The target was a JAB1/MPN/MOV34 metalloenzyme domain-containing protein from Entamoeba, possibly a single domain of it: MSSFNTCRILPSVATKLIDICNRLKGESVVGLLSGHRSFGEIFDVMDIIPISTNPNCQIDPEEIMKTISSHIKVFDEEMIIGYFQVSSNLPTPQITNLHKFFNEAQKIPLFIAAGCDSTFKIVAYTSTLPSEDKPVEFSTTGITYPIDVLDRIVLATPVEIIKN

The starting design was an 85-residue minibinder: SREARVNIAAFRIFVLKKMIKQGYSSSSIKEAIDIVKDYFSKMTREELIEALSDDYSEEEIDKIIDIIFEEKDLMKQISDLDKVL

The predicted pose of the binder on its target:
Amino acid sequence: MSSFNTCRILPSVATKLIDICNRLKGESVVGLLSGHRSFGEIFDVMDIIPISTNPNCQIDPEEIMKTISSHIKVFDEEMIIGYFQVSSNLPTPQITNLHKFFNEAQKIPLFIAAGCDSTFKIVAYTSTLPSEDKPVEFSTTGITYPIDVLDRIVLATPVEIIKN
Amino acid sequence: SREARVNIAAFRIFVLKKMIKQGYSSSSIKEAIDIVKDYFSKMTREELIEALSDDYSEEEIDKIIDIIFEEKDLMKQISDLDKVL
Repeated sequence: MSSFNTCRILPSVATKLIDICNRLKGESVVGLLSGHRSFGEIFDVMDIIPISTNPNCQIDPEEIMKTISSHIKVFDEEMIIGYFQVSSNLPTPQITNLHKFFNEAQKIPLFIAAGCDSTFKIVAYTSTLPSEDKPVEFSTTGITYPIDVLDRIVLATPVEIIKN
Repeated sequence: SREARVNIAAFRIFVLKKMIKQGYSSSSIKEAIDIVKDYFSKMTREELIEALSDDYSEEEIDKIIDIIFEEKDLMKQISDLDKVL
């Protein structure tokens, strides 16, 4: 299995992650990723669905069922492809209850970590399924539409707003 | 797409299983069954087999489908799902 996959993040998703990061008050935010897996090697991250401020929240399957049902009603060709965590310090990958929830379904989730401890950063991870003698191993993926483009947009805009 | 439908169906069955195993109320499980049933009704048998074959045999999948569409006795339906899932 390759340790390298490509993750395409829609600008609206990156914007939502940045917005969450700018509004943090010492908390974390975790939630689900929706989108597509194209040709087995490319992930298209098309939306995020925040669910909790506890990175290791207990998973309520009734709430997950309702959330999935509502999201698919609007975006009927999107799948749940993984989960994300945003916090001030860039999260490192861990076997949280969200990760276990996917592994219990025999699925390997995409994990997106975002942080804003001085500059905004996004890292995407793939992993292996756990087995009797092999724990989960995480590997980073490539990301297109990195935050550097968004930084330029922000810097170009604020001067005019402040003076008015 | 077929891949999206297969993935969605598989995940919904897994979530329903968790609700049943964790002992949710019959009314909550009925709502979840209705969500699953509505989605299954949009899929072919071949798609459902593909969705569930990682975890269930074809015989078990046929039972799951039959139980999901059973309409007469909710408590029996939940009990039967608990046994097969």

The site was a largely helical patch of the target, with hydrophobic Pro61, Met65, Ile68, Ile72, Phe101 and Phe102 bordered by acidic Asp60, Glu62, Glu77 and Glu104. The binder laid its first helix across it, with further contacts from the following loop and second helix. All structures and binding effects here came from prediction, so they are presumably sensible estimates, but none was measured.

Each variant was compared with the parent, the best design up to that point.

## Position 11

Aspartate in place of the binder's Phe11 sent computed binding down. The ring had rested against the target's Ile68, Phe101 and Phe102, and the variant could not be placed reliably. A short, charged side chain probably suited that greasy surface poorly.

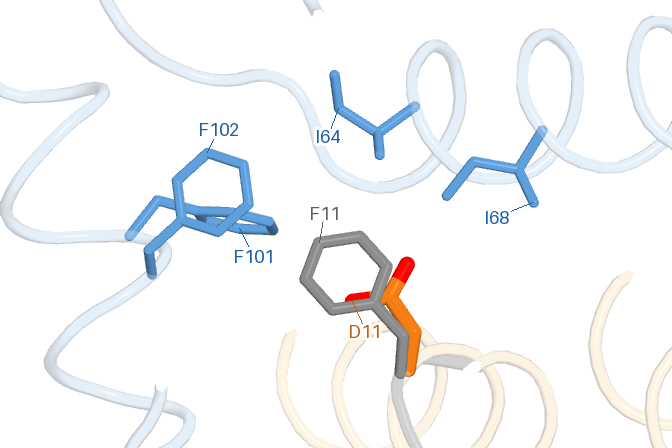
Aspartate for Phe11, overlaid on the parent's pose near Ile64, Ile68, Phe101 and Phe102, with the old side chain gray, the new one orange and target residues blue. Each close-up shows one of several predicted models, with close polar atoms joined by dashes; the discussion ignores those that don't recur across predictions.

## Position 31

Asparagine in place of Glu31, in the second helix, left computed binding about level. The glutamate had sat near the target's like-charged Glu62, while asparagine made no lasting contact. Relieving that repulsion apparently mattered little.

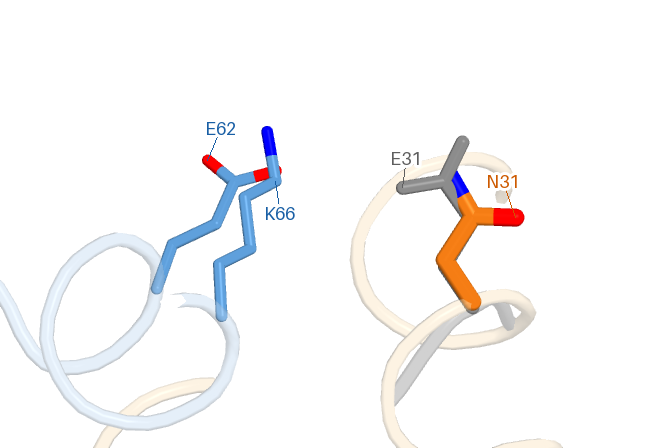
Asparagine for Glu31, beside the target's Glu62 and Lys66.

## Positions 15 and 54

With aspartate in place of Val15 and glutamine in place of Asp54, the predicted effect was negative. Val15 had nestled against the target's Pro61, Met65 and Phe101, whereas Asp54, in a loop, only grazed its Lys107. The variant's position was uncertain. Burying a charge at 15 was the likelier cause, though neither mutation was tested alone.

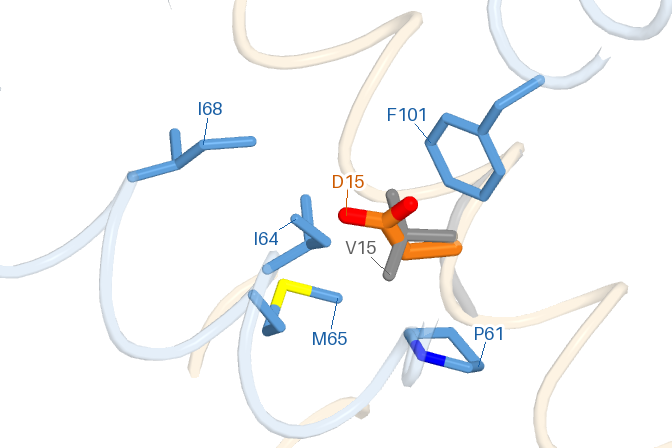
Aspartate for Val15, overlaid on the parent's pose near the target's Pro61, Ile64, Met65, Ile68 and Phe101.

## Position 35

Phenylalanine in place of Ile35 made no appreciable difference to the modelled interface. The ring kept isoleucine's contact with the target's Met65 and also reached Ser69, suggesting spare room but little reward for filling it.

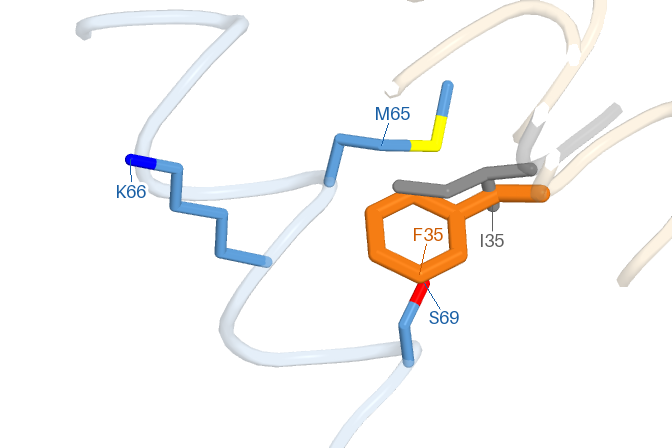
Phenylalanine for Ile35, with the target's Met65, Lys66 and Ser69.

## Position 31 again

Computed binding went down with lysine in place of Glu31. A positive charge might have complemented the target's Glu62, but no dependable binding arrangement emerged. Repulsion from the target's nearby Lys66 was one possible reason.

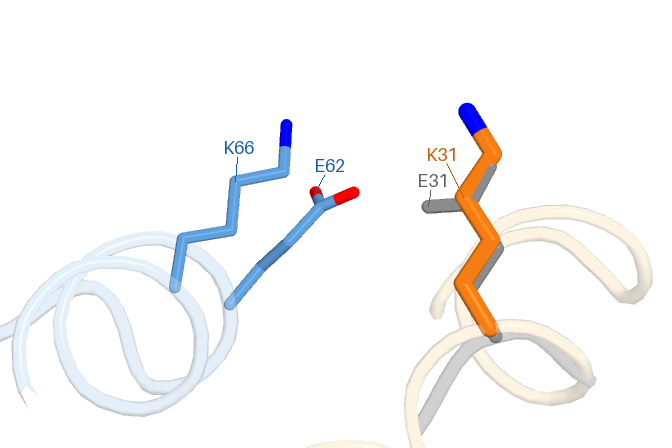
Lysine for Glu31, near the target's Glu62 and Lys66.

## Position 8

The predicted effect of tyrosine in place of Ile8 was neutral. Isoleucine had touched the target's Ile72. Tyrosine kept that contact and reached the target's Glu78, Met79 and Ile80, hydrogen bonding to their backbone. Those bonds may merely have replaced bonds to water.

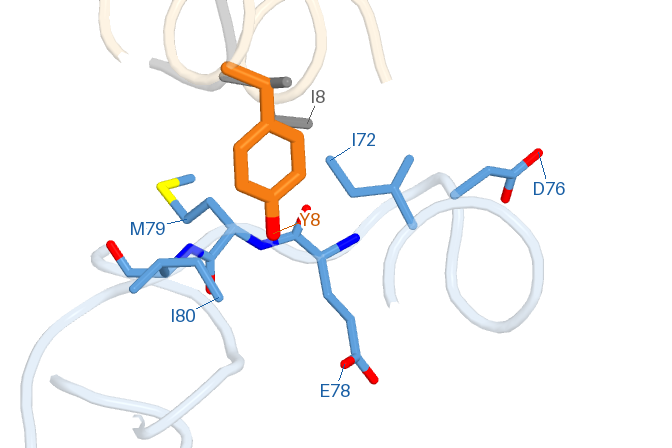
Tyrosine for Ile8, among the target's Ile72, Asp76, Glu78, Met79 and Ile80.

## Position 3

Arginine in place of Glu3 made the modelled interface deteriorate. The glutamate, early in the first helix, had leaned on the target's Met79, and the variant found no convincing placement. That contact alone did not explain the loss.

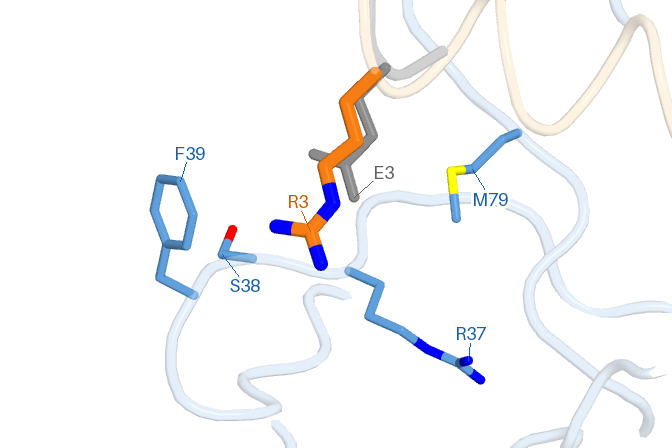
Arginine for Glu3, with the target's Arg37, Ser38, Phe39 and Met79.

## Positions 1 and 14

Threonine in place of Ser1, together with glutamate in place of Phe14, lowered computed binding. Ser1 had made a backbone hydrogen bond to the target's Glu77, and Phe14 had covered its Phe101, Glu104 and Ala105. The new complex was too uncertain to read. Trading a ring for an acid beside the target's Glu104 was a plausible cause, but the mutations were not separated.

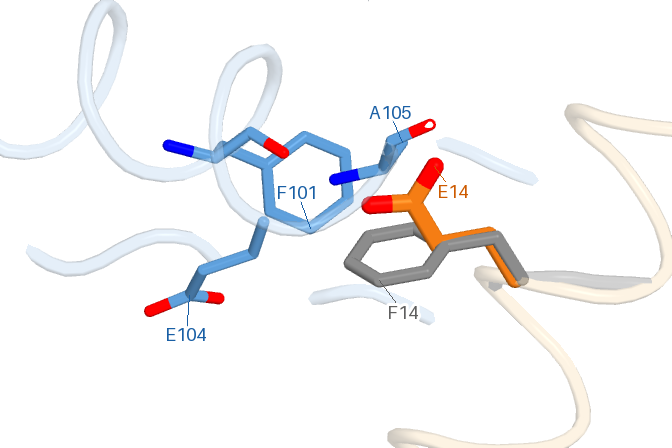
Glutamate for Phe14, overlaid on the parent's pose beside the target's Phe101, Glu104 and Ala105.

## Position 12

With histidine in place of Arg12, computed binding went up sharply, and this variant became the parent. Both side chains lay against the target's Met65, and the binder's Lys18 now also touched the target's Phe101. These small contact changes hardly explained so large a gain. Perhaps removing a long, charged side chain from a hydrophobic surface helped the first helix settle.

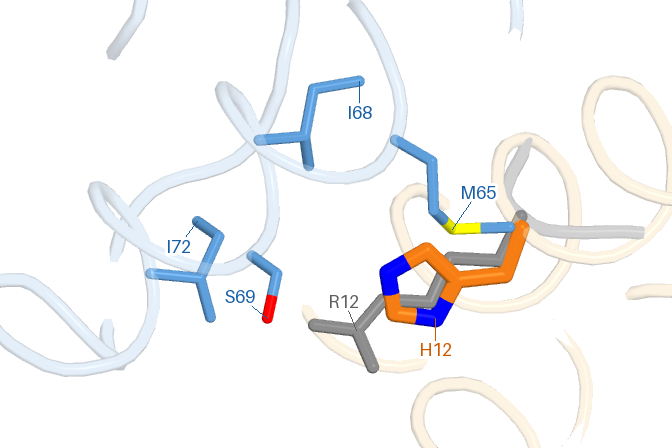
Histidine for Arg12, facing the target's Met65, Ile68, Ser69 and Ile72.

## Position 31 with His12

On the new parent, lysine in place of Glu31 had a strongly negative predicted effect. Here the glutamate, though still near the target's Glu62, had formed a salt bridge with its Lys66. Lysine held no stable contact, and probably turned that attraction into repulsion.

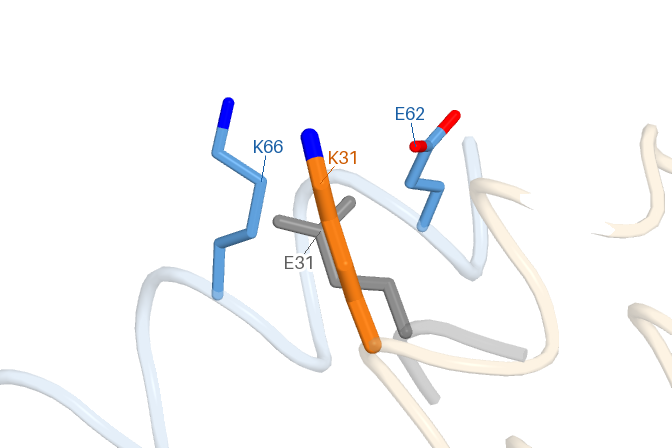
Lysine for Glu31, alongside the target's Glu62 and Lys66.

## Positions 12 and 79

Leucine in place of His12 and aspartate in place of the binder's Ser79 improved the modelled interface, and both were carried forward. Leucine kept the contact with the target's Met65 and added its Ile68, while binder position 79, in the fifth helix, made no consistent contact before or after.

Elsewhere, the binder's Ser1, Ala4 and Phe11 gained contacts with the target's Asp76, Glu78 and Ile64, respectively, and the binder's Ile8 left the target's Met79. Leucine's hydrophobic fit was the likelier source of the gain, although it was never tested alone.

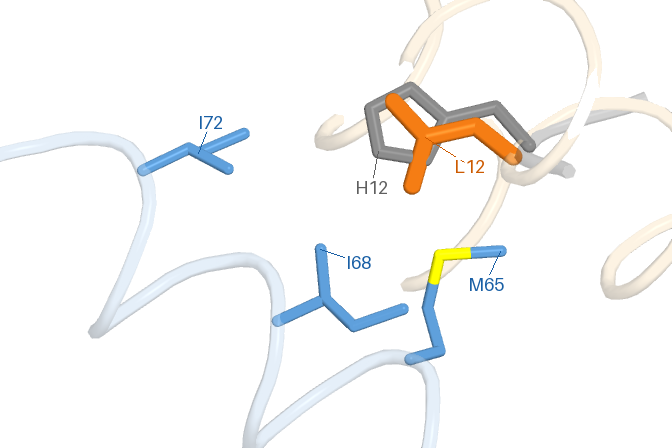
Leucine for His12, against the target's Met65, Ile68 and Ile72.

## Position 15

The modelled interface deteriorated with phenylalanine in place of Val15. Valine had met the target's Pro61, Ile64 and Met65, and the ring added its Ile68 and Phe101. However, the binder's Ser1, Ala4 and Phe11 lost their recently gained contacts, hinting that the extra bulk shifted the helix.

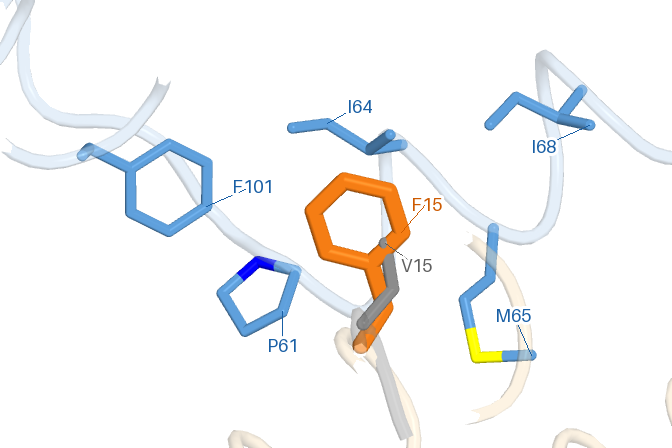
Phenylalanine for Val15, among the target's Pro61, Ile64, Met65, Ile68 and Phe101.

## Position 31 with Leu12

Tyrosine in place of Glu31 left computed binding essentially unchanged. The ring lay against the target's Lys66, and the like-charge pairing with its Glu62 disappeared, while the binder's Phe11 lost touch with the target's Gln106. As with asparagine, an uncharged residue seemed acceptable here.

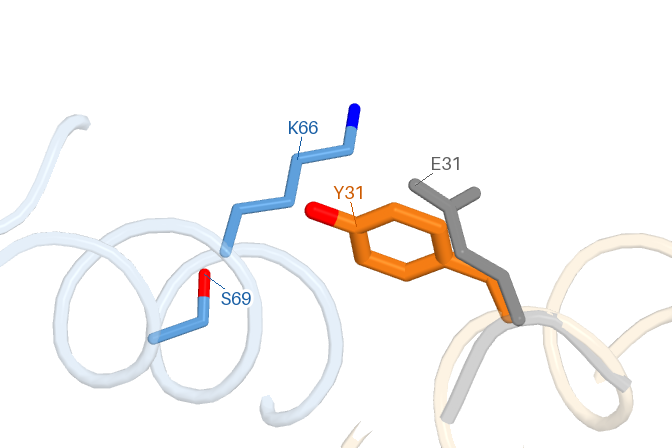
Tyrosine for Glu31, near the target's Lys66 and Ser69.

## Positions 15 and 28

Leucine in place of Val15 plus lysine in place of Ser28 had no clear predicted effect. Leucine kept valine's contacts and added the target's Phe101, and lysine replaced serine's hydrogen bond to the target's Glu62 with a salt bridge. The binder's Ser1 and Ala4 lost the target's Asp76 and Glu78, so gains and losses may have cancelled.

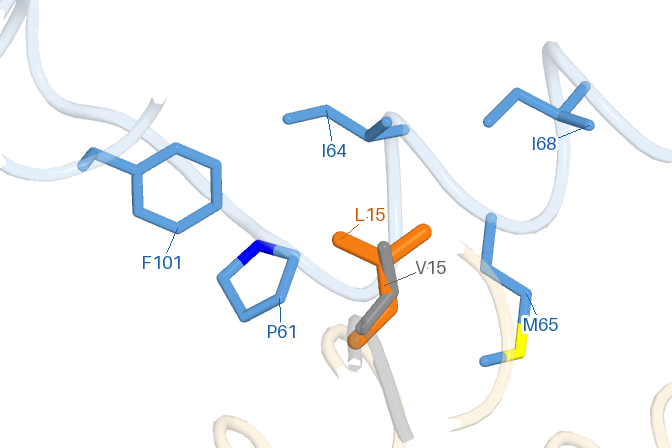
Leucine for Val15, with the target's Pro61, Ile64, Met65, Ile68 and Phe101.

## Positions 14 and 32

Tryptophan in place of Phe14 and valine in place of Ala32 drove computed binding far down. Tryptophan kept the old ring's contacts and hydrogen bonded to the backbone of the target's Glu104, while valine, like alanine, touched its Met65. But the binder's Phe11 lost the target's Phe102 and Gln106, and its Val15 lost the target's Ile64. Either larger side chain could have pried the core apart.

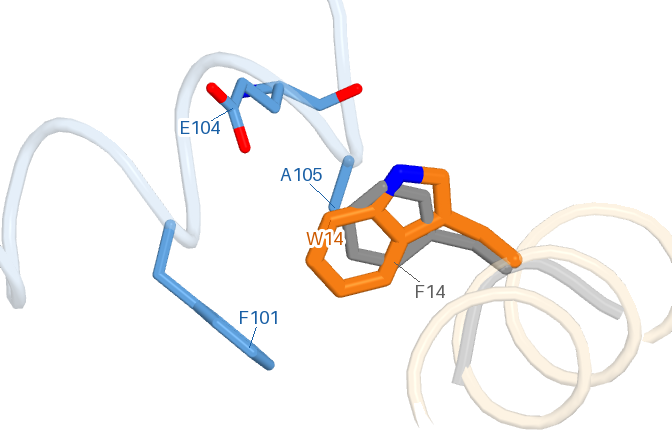
Tryptophan for Phe14, over the target's Phe101, Glu104 and Ala105.

## Positions 8 and 28

The predicted effect was negative for glutamate in place of Ile8 combined with threonine in place of Ser28. Glutamate retained isoleucine's contacts with the target's Ile72 and Ile80, reached its Met79 and bonded to the Ile80 backbone. Threonine touched the target's Glu62 without serine's hydrogen bond, and the binder's Ser1 and Ala4 pulled away from the target's acidic loop. A charge among hydrophobic residues, the lost bond, or both may have been responsible.

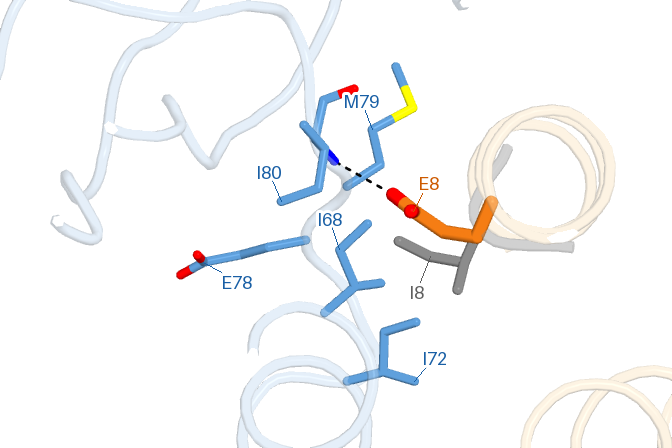
Glutamate for Ile8, among the target's Ile68, Ile72, Glu78, Met79 and Ile80.

## Position 24

With proline in place of Tyr24, in the loop after the first helix, computed binding held steady. Tyrosine had hydrogen bonded to the target's Asp60 and covered its Pro61 and Glu62, whereas proline only brushed Glu62. The binder's Met19 and Gln22 gained contacts with the target's Met65 and Pro61, respectively, perhaps compensating.

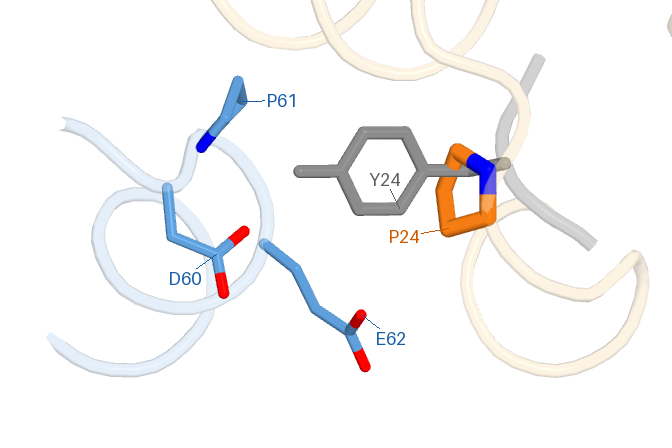
Proline for Tyr24, by the target's Asp60, Pro61 and Glu62.

## Positions 1 and 24

Asparagine in place of Ser1 and serine in place of Tyr24 left the modelled interface about as good as before. Position 1 traded a backbone hydrogen bond with the target's Asp76 for a bond to its Glu77. Serine gave up the target's Asp60 and Pro61 but hydrogen bonded to its Glu62, and the binder's Met19 and Gln22 made the same new contacts as with proline. Both edge positions appeared adaptable.

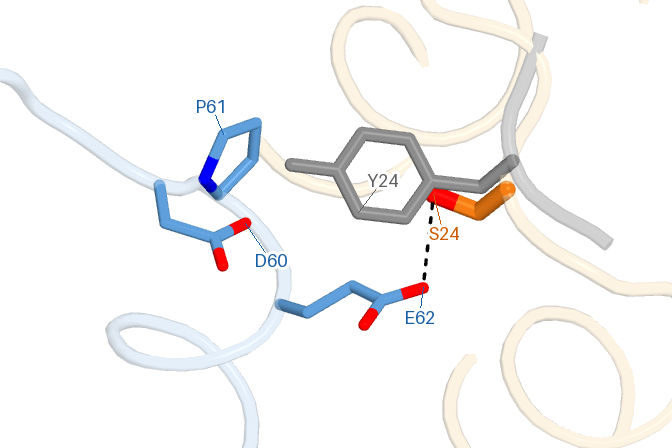
Serine for Tyr24, next to the target's Asp60, Pro61 and Glu62.

## What this target wants

The best design had leucine in place of Arg12 and aspartate in place of Ser79, and its predicted binding was far above that of the start: SREARVNIAAFLIFVLKKMIKQGYSSSSIKEAIDIVKDYFSKMTREELIEALSDDYSEEEIDKIIDIIFEEKDLMKQIDDLDKVL

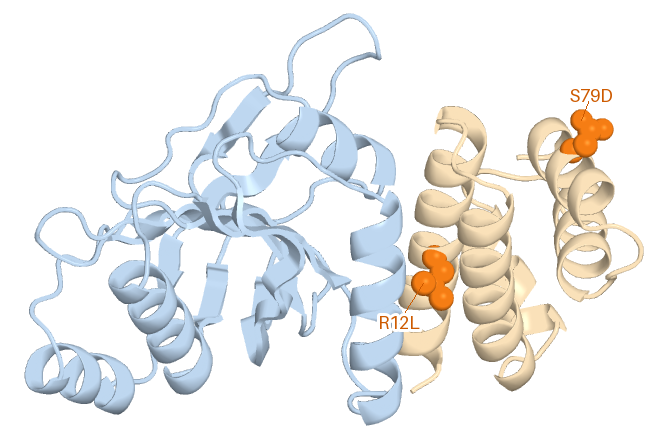
The whole final complex, with the target pale blue, the binder pale orange and side chains that differ from the start as orange spheres.

The predictions favored a snug hydrophobic face on the binder's first helix. That meant Phe11 in the patch around the target's Ile64, Ile68 and Phe102, Phe14 over its Phe101 and Ala105, and valine or possibly leucine at 15. Binder position 12, facing the target's Met65, preferred histidine to arginine and probably leucine to both, while position 8 accepted isoleucine or tyrosine.

The binder's Lys18 salt bridge to the target's Glu104 and Ser28 hydrogen bond to its Glu62 remained at the rim, though neither was tested alone. Binder positions 24 and 35 tolerated change, as did 31 provided the replacement was uncharged.

The predictions argued against lysine at 31, arginine at 3, aspartate at 11 and phenylalanine at 15. Paired mutations also cast doubt on acids at 8, 14 and 15, and on enlarging 14 and 32 together. Added contacts often brought no computed gain, so the modelling favored side chains that fitted without dislodging the rest of the helix.